The starting design was an 80-residue helical minibinder that lay with its second and third helices against the cytochrome b6-f complex iron-sulfur subunit of Reichenbachiella.

Target sequence: MVCLGAIAGGSVLSSCAKVYYAQYSVENNSIKIAKSEFEERSAVVVKDDRLPAPIYLLKEDESYSAVLMLCTHKECEVAPFGQELHCPCHGSEFTNKGKVLTGPAEEDLKKFKVTTNDTFIFIA

Starting binder: NLKRELEALMGASPREIARQFFRKFREIREYFLEQGGSDEEIREFFLRLIELAQEAEEDEEAYEELLEFLEKFIENLKDP

Predicted structure:
């Protein structure tokens, strides 16, 4: 058994349950994401080539947090696992809201401002 | 003793195994570098660990795959 639902026939995709890349658009330098992206999950990843790393967008109850998945130690991309973000380059760990837990990183991940309307989430 | 500490994990939950490997990140990295490995190989090892641990949380056969991956790594460790 490969993975519970991420795969269409061949363990081609890696982990099926943990990383969802959201569809988005860009308006006036803001990233715009439909709230419907959270109907079956509490976190999504936004990958935009204009950024040095993806954004981890987390929904908790009625609020959202967005952090840059760029480790503050040596700018390596962090990976989500469990309720944490892990840096595979030097082992730093962060909460899923970007607060540093374990060094060598000493500072929190970059946070973005998040606003919403009834249908969309905007990351600036 | 890194090897013994890692061997002791081979009955723990996938999440606990991955967490403990990350706690020993620096020692594991030093081992890779001493063997002539690269930072890219270290990054790939930990990314694969994360992937396998996530699959193993939901599937017993995936758990055996995680253990095989780690046992091969542990088997190659040398005590200092």

All structures and binding changes described here were computed, not measured.

The binder's Arg15, Ala18, Ile50, Ala53 and Gln54 gathered around the target's Phe81, while its Phe25, Arg43, Phe46 and Leu47 surrounded Pro88 in a target loop. Binder Phe22 rested on target His86, and binder Glu57 formed a salt bridge with target Lys18. Each candidate was made by mutating the template, the best design so far.

Under L47M and D59W, predicted affinity held about steady. Methionine in helix 3 covered the target's Pro88 as leucine had, one hydrophobic side chain standing in for another. Binder position 59, in a loop, made no lasting target contact with either residue. Neither mutation was kept.

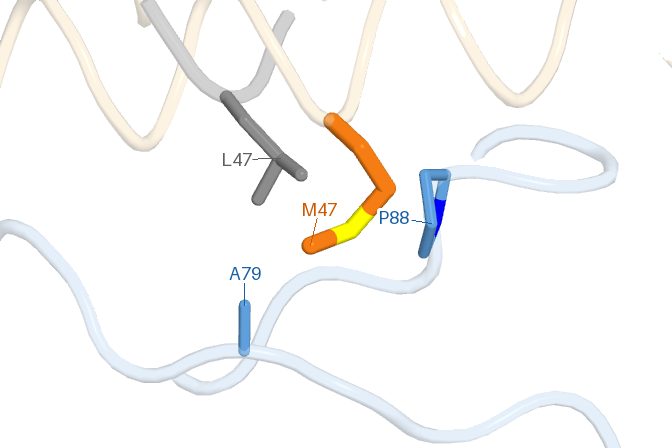
L47M is shown with target Ala79 and Pro88, the old side chain in gray, the new in orange and the target's residues in blue. In every panel, a dashed line is a polar contact in that particular model; the description keeps to bonds found in a majority of the models.

If I had to sum up the prediction for F22K with F46K, it would be "far worse". The two phenylalanines had lain against target His86 and Pro88, respectively, and the candidate could not be placed reliably. Burying two charges where aromatic rings had been was probably costly.

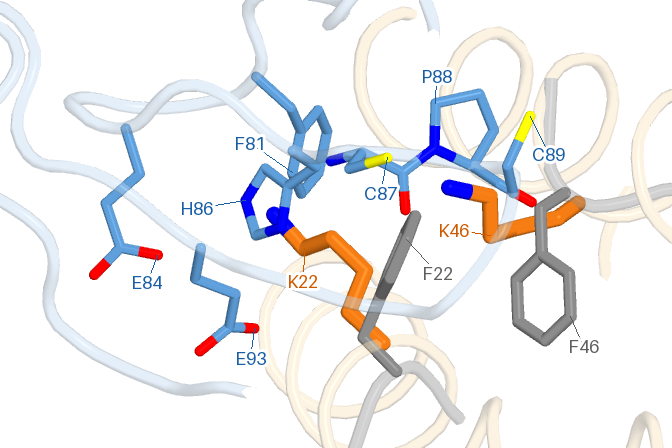
F22K and F46K are overlaid on the template's pose near target Phe81, His86 and Pro88.

Per the model, binding after R15S and F46L moved downward. Arginine had touched target Phe81, and phenylalanine target Pro88. Both replacements were smaller and may have left gaps, but no dependable pose emerged to show this. The template stayed.

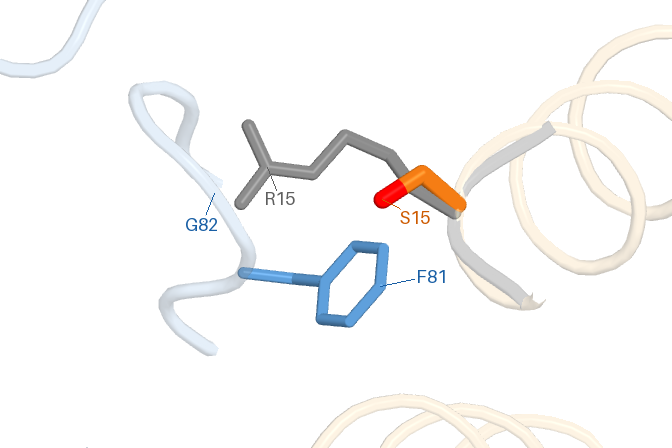
R15S is overlaid on the template's pose beside target Phe81 and Gly82.

The candidate carrying F25Y and R48E was predicted to lower affinity and was dropped. Binder Phe25 had lain along the target loop from Pro88 to Gly91, whereas binder Arg48 had no steady partner. The added hydroxyl may have fitted poorly, though the pose was uncertain and the charge reversal could also have mattered.

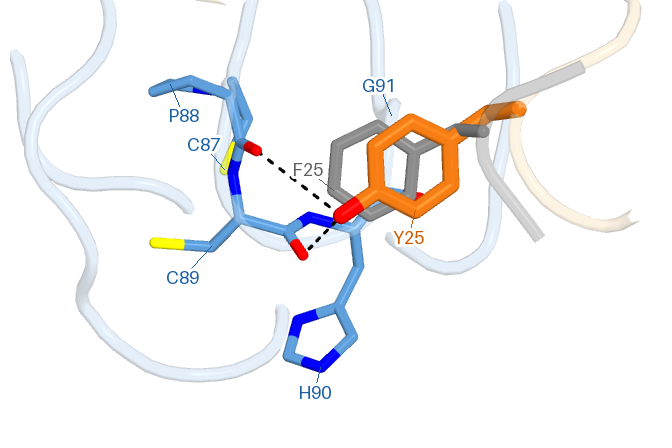
F25Y is shown with target residues Cys87 to Gly91.

The computed outcome of F22Y with E57Q was a loss. These mutations added a hydroxyl to the ring on target His86 and removed the charge paired with target Lys18. With no trustworthy pose, neither could be singled out, and the pair was discarded.

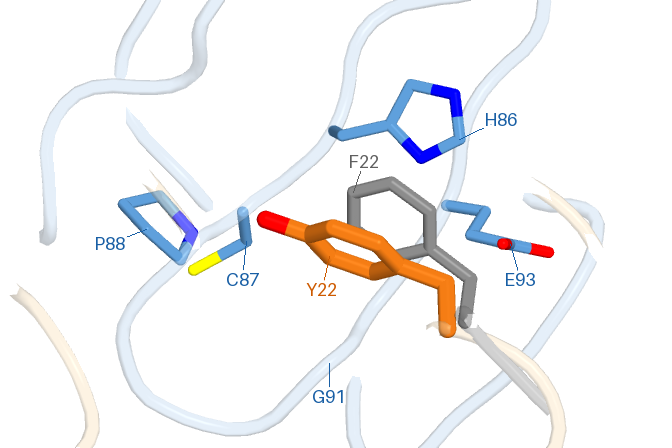
F22Y is shown near target His86, Gly91 and Glu93.

Against the target, the candidate with F22A and E55D was predicted to perform worse than the template. Its placement was unresolved. Binder Glu55 had made no stable contact, so losing the ring against target His86 was the likelier cause.

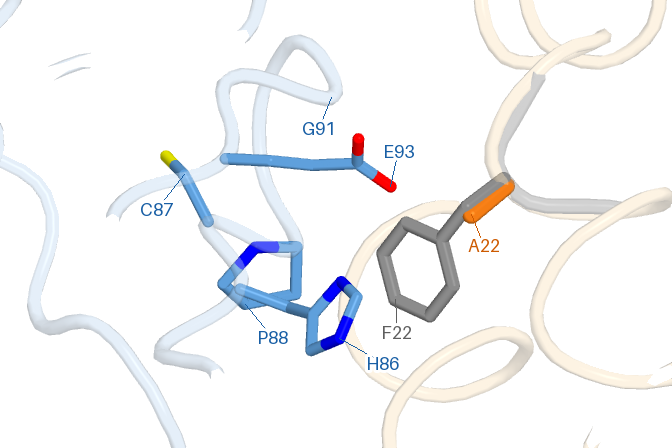
F22A is superimposed on the template's pose near target His86, Cys87 and Gly91.

Under F22S and L47G, modelled affinity went down, and no clear binding arrangement emerged. The mutations stripped away bulk that had met target His86 and Pro88. Glycine also tends to destabilize helices, which may have added to the cost. The starting design remained the template.

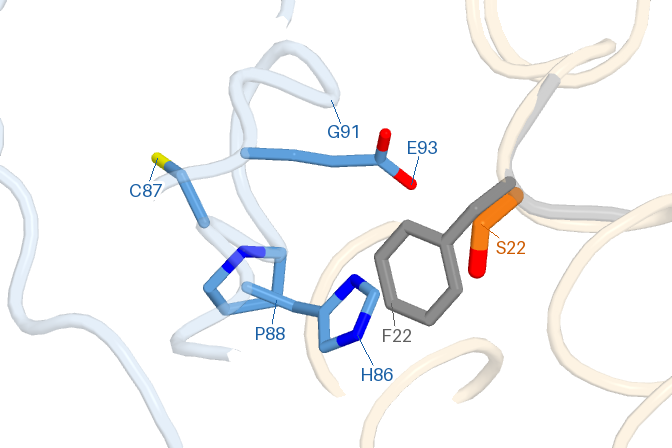
F22S is superimposed on the template's pose near target His86, Pro88 and Glu93.

In a word, the prediction for E51D with E55R was neutral. Neither helix 3 glutamate had engaged the target consistently. The new aspartate hydrogen-bonded to the backbone of target Ala17, and the arginine touched target Cys16. Extra contacts do not guarantee a gain, and these mutations were not retained.

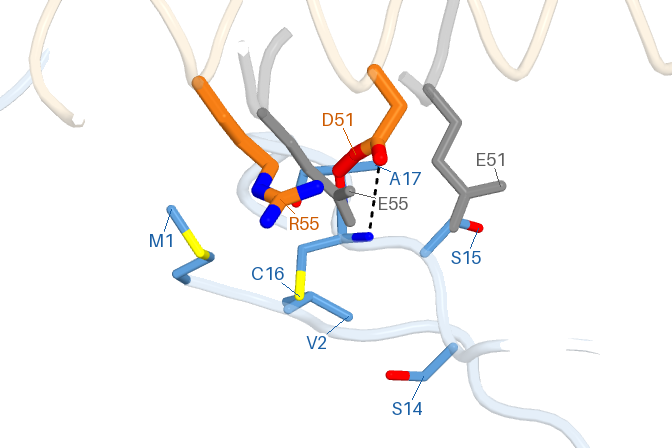
E51D and E55R are shown with target Ser15, Cys16 and Ala17.

Per the model, binding after F25H and Q54H moved upward. Binder His25 stayed against the loop that phenylalanine had covered, giving up target Cys89 but adding a hydrogen bond to the backbone of target Pro88. Binder His54 preserved glutamine's contact with target Phe81 and its bond to the Pro80 backbone, while trading target Lys18 for packing and a backbone hydrogen bond at Ala17. Histidine offers both a flat ring and polar nitrogens, which plausibly suited exposed backbone. The credit could not be divided, and both mutations entered the template.

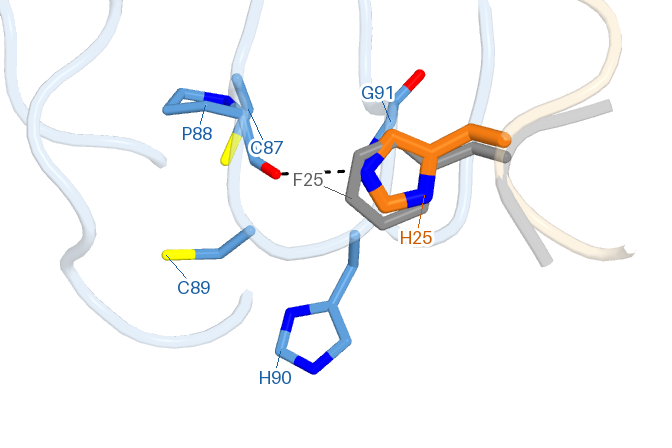
F25H is shown beside target Pro88, His90 and Gly91.

Candidate R48K was predicted to preserve affinity. Neither arginine nor lysine at this helix 3 position held a target contact, and the charge was unchanged. The mutation was not adopted.

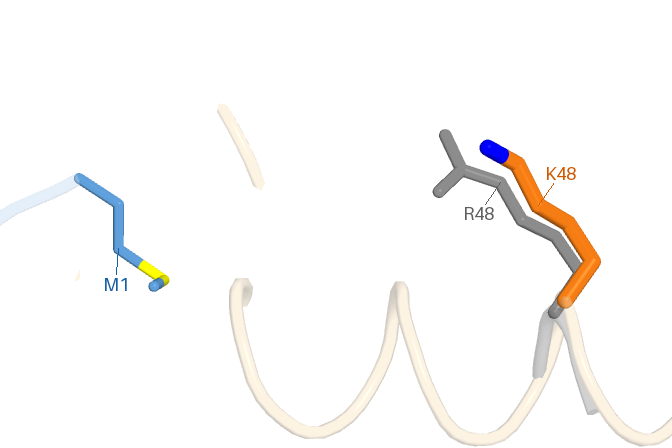
R48K is shown with target Met1.

The computed outcome of R15E with A18E was a large improvement. Both helix 2 positions still touched target Phe81, and binder Glu18 now hydrogen-bonded to target His86, something alanine's side chain could not do. Binder Phe22 also gained contact with target Cys87 and Gly91, and binder Arg43 with target Cys76, although binder His54 lost its bond to target Pro80. The new hydrogen bond was an appealing explanation, but neither glutamate was tested alone. Both joined the template.

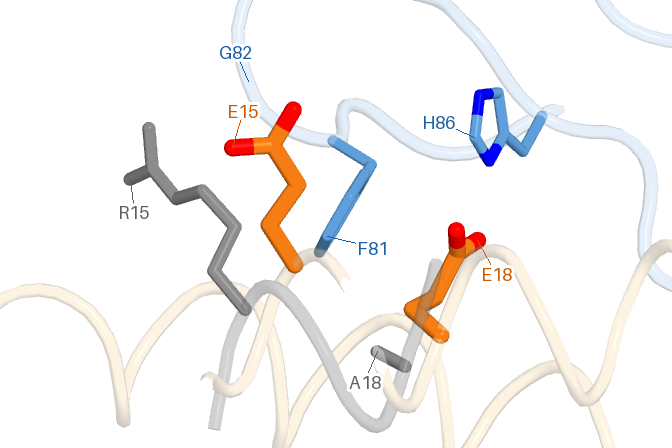
R15E and A18E are shown with target Phe81, Gly82 and His86.

Against the target, R43I was predicted to perform far worse than the template. The helix 3 arginine had stretched across target Cys76, Pro88 and Cys89, and with isoleucine the binder found no convincing pose. A short, branched side chain presumably lacked the necessary reach or polarity, so arginine stayed.

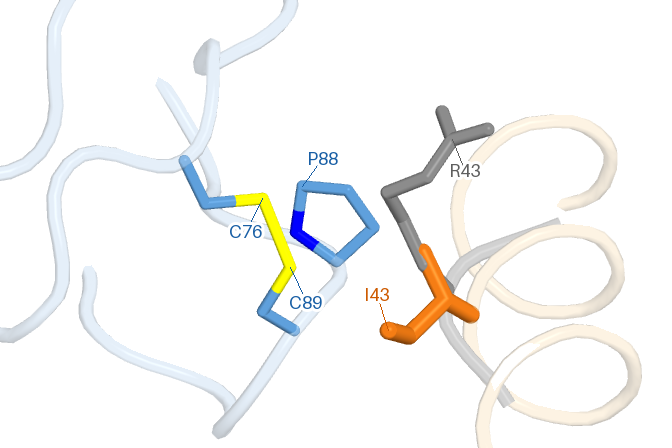
R43I is overlaid on the template's pose beside target Cys76, Pro88 and Cys89.

Under L47I and E55M, predicted affinity fell sharply. Isoleucine still met target Pro88, but methionine lost the contact that binder Glu55 had by then made with target Ala17. Binder Ile50 also came away from target His86 and Pro88, suggesting that branching close to the backbone at position 47 might have disturbed neighboring packing. Both mutations were rejected.

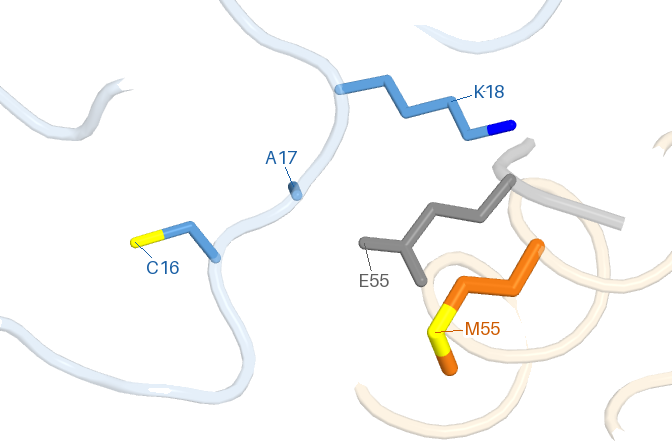
E55M is shown with target Cys16, Ala17 and Lys18.

Summed up in a word, the prediction for E57Q was "better". In this template, binder Glu57 no longer held its original salt bridge, and glutamine only grazed target Phe81 and Gly82. Such faint contacts did not explain the gain, though shedding an unpaired charge may have helped. The mutation was carried forward. It had earlier been discarded alongside F22Y on a different template, a reminder that a losing pair says little about each member.

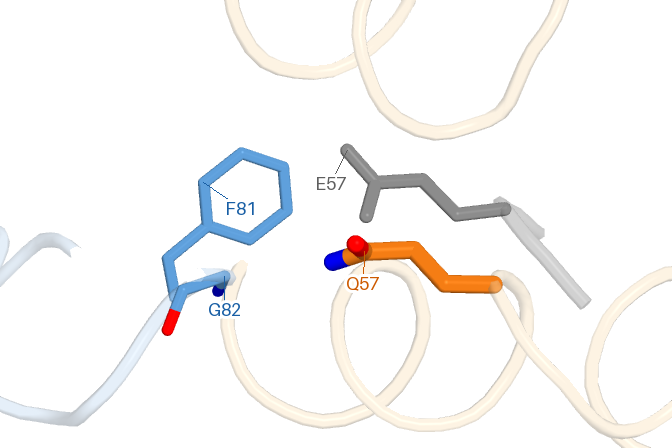
E57Q is shown beside target Phe81 and Gly82.

Per the model, binding after R43Q and L47Q moved steeply downward, leaving the pose in doubt. Both original residues had touched target Pro88, with arginine also reaching Cys76 and Cys89. Glutamine, like isoleucine before it, lacked arginine's length and charge, which may have accounted for part of the loss. The template was unchanged.

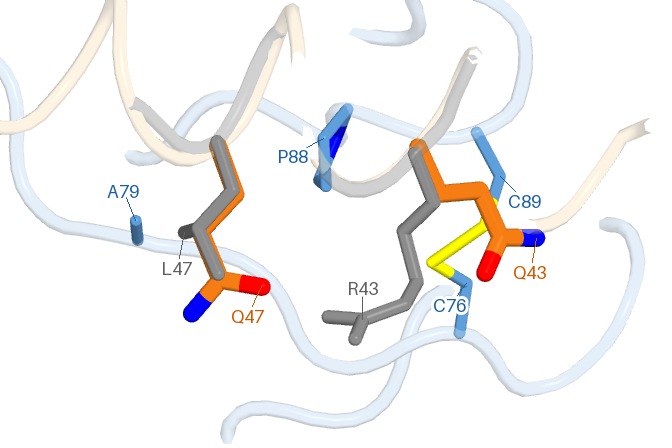
R43Q and L47Q are overlaid on the template's pose near target Cys76, Pro88 and Cys89.

Candidate L47Q, on its own, was predicted to lower affinity and was set aside. Glutamine still lay against target Pro88, but a polar amide was probably a poorer partner for that ring than leucine. The drop was smaller than the double mutant's, implying that R43Q had carried its own cost.

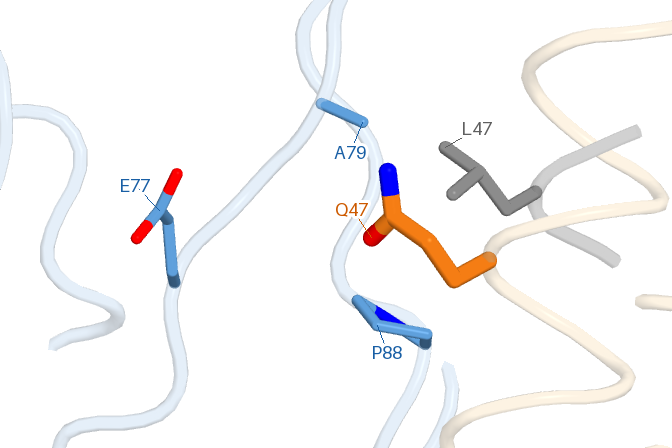
L47Q is shown with target Glu77, Ala79 and Pro88.

The best design overall combined R15E, A18E, F25H, Q54H and E57Q. It was predicted to bind far better than the starting design, with a confidently modelled interface.

Final binder: NLKRELEALMGASPEEIERQFFRKHREIREYFLEQGGSDEEIREFFLRLIELAHEAQEDEEAYEELLEFLEKFIENLKDP

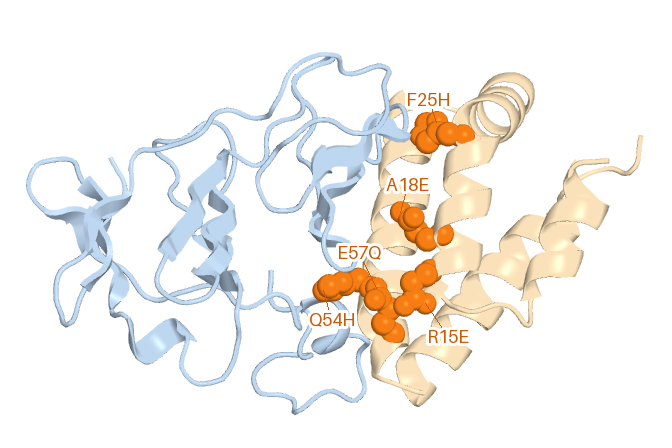
The whole final complex is shown with the target in pale blue, the binder in pale orange and the mutated side chains as orange spheres.

The predictions favored a binder that enclosed the target's Phe81 and Pro88 and placed hydrogen bonds beside that packing. Around target Pro88, this meant a long arginine at binder position 43, phenylalanine at 46 and leucine at 47, where methionine also appeared tolerable. Binder Phe22 covered target His86, binder Ile50 spanned target Phe81 and Pro88, and binder Ala53 sat against target Phe81, although positions 50 and 53 were never varied. The favored polar residues were histidines at 25 and 54, finally bonded to the backbones of target Pro88 and Gly82; glutamates at 15 and 18, the latter bonded to target His86 despite the like charge of target Glu93 nearby; and a neutral glutamine at 57.

The clearest things to avoid in the binder were shortening Arg43 and putting a polar amide at 47. Replacing Phe22 or Phe46, or introducing tyrosine at 25 or isoleucine or glycine at 47, was also disfavored, though that evidence came only from paired mutations.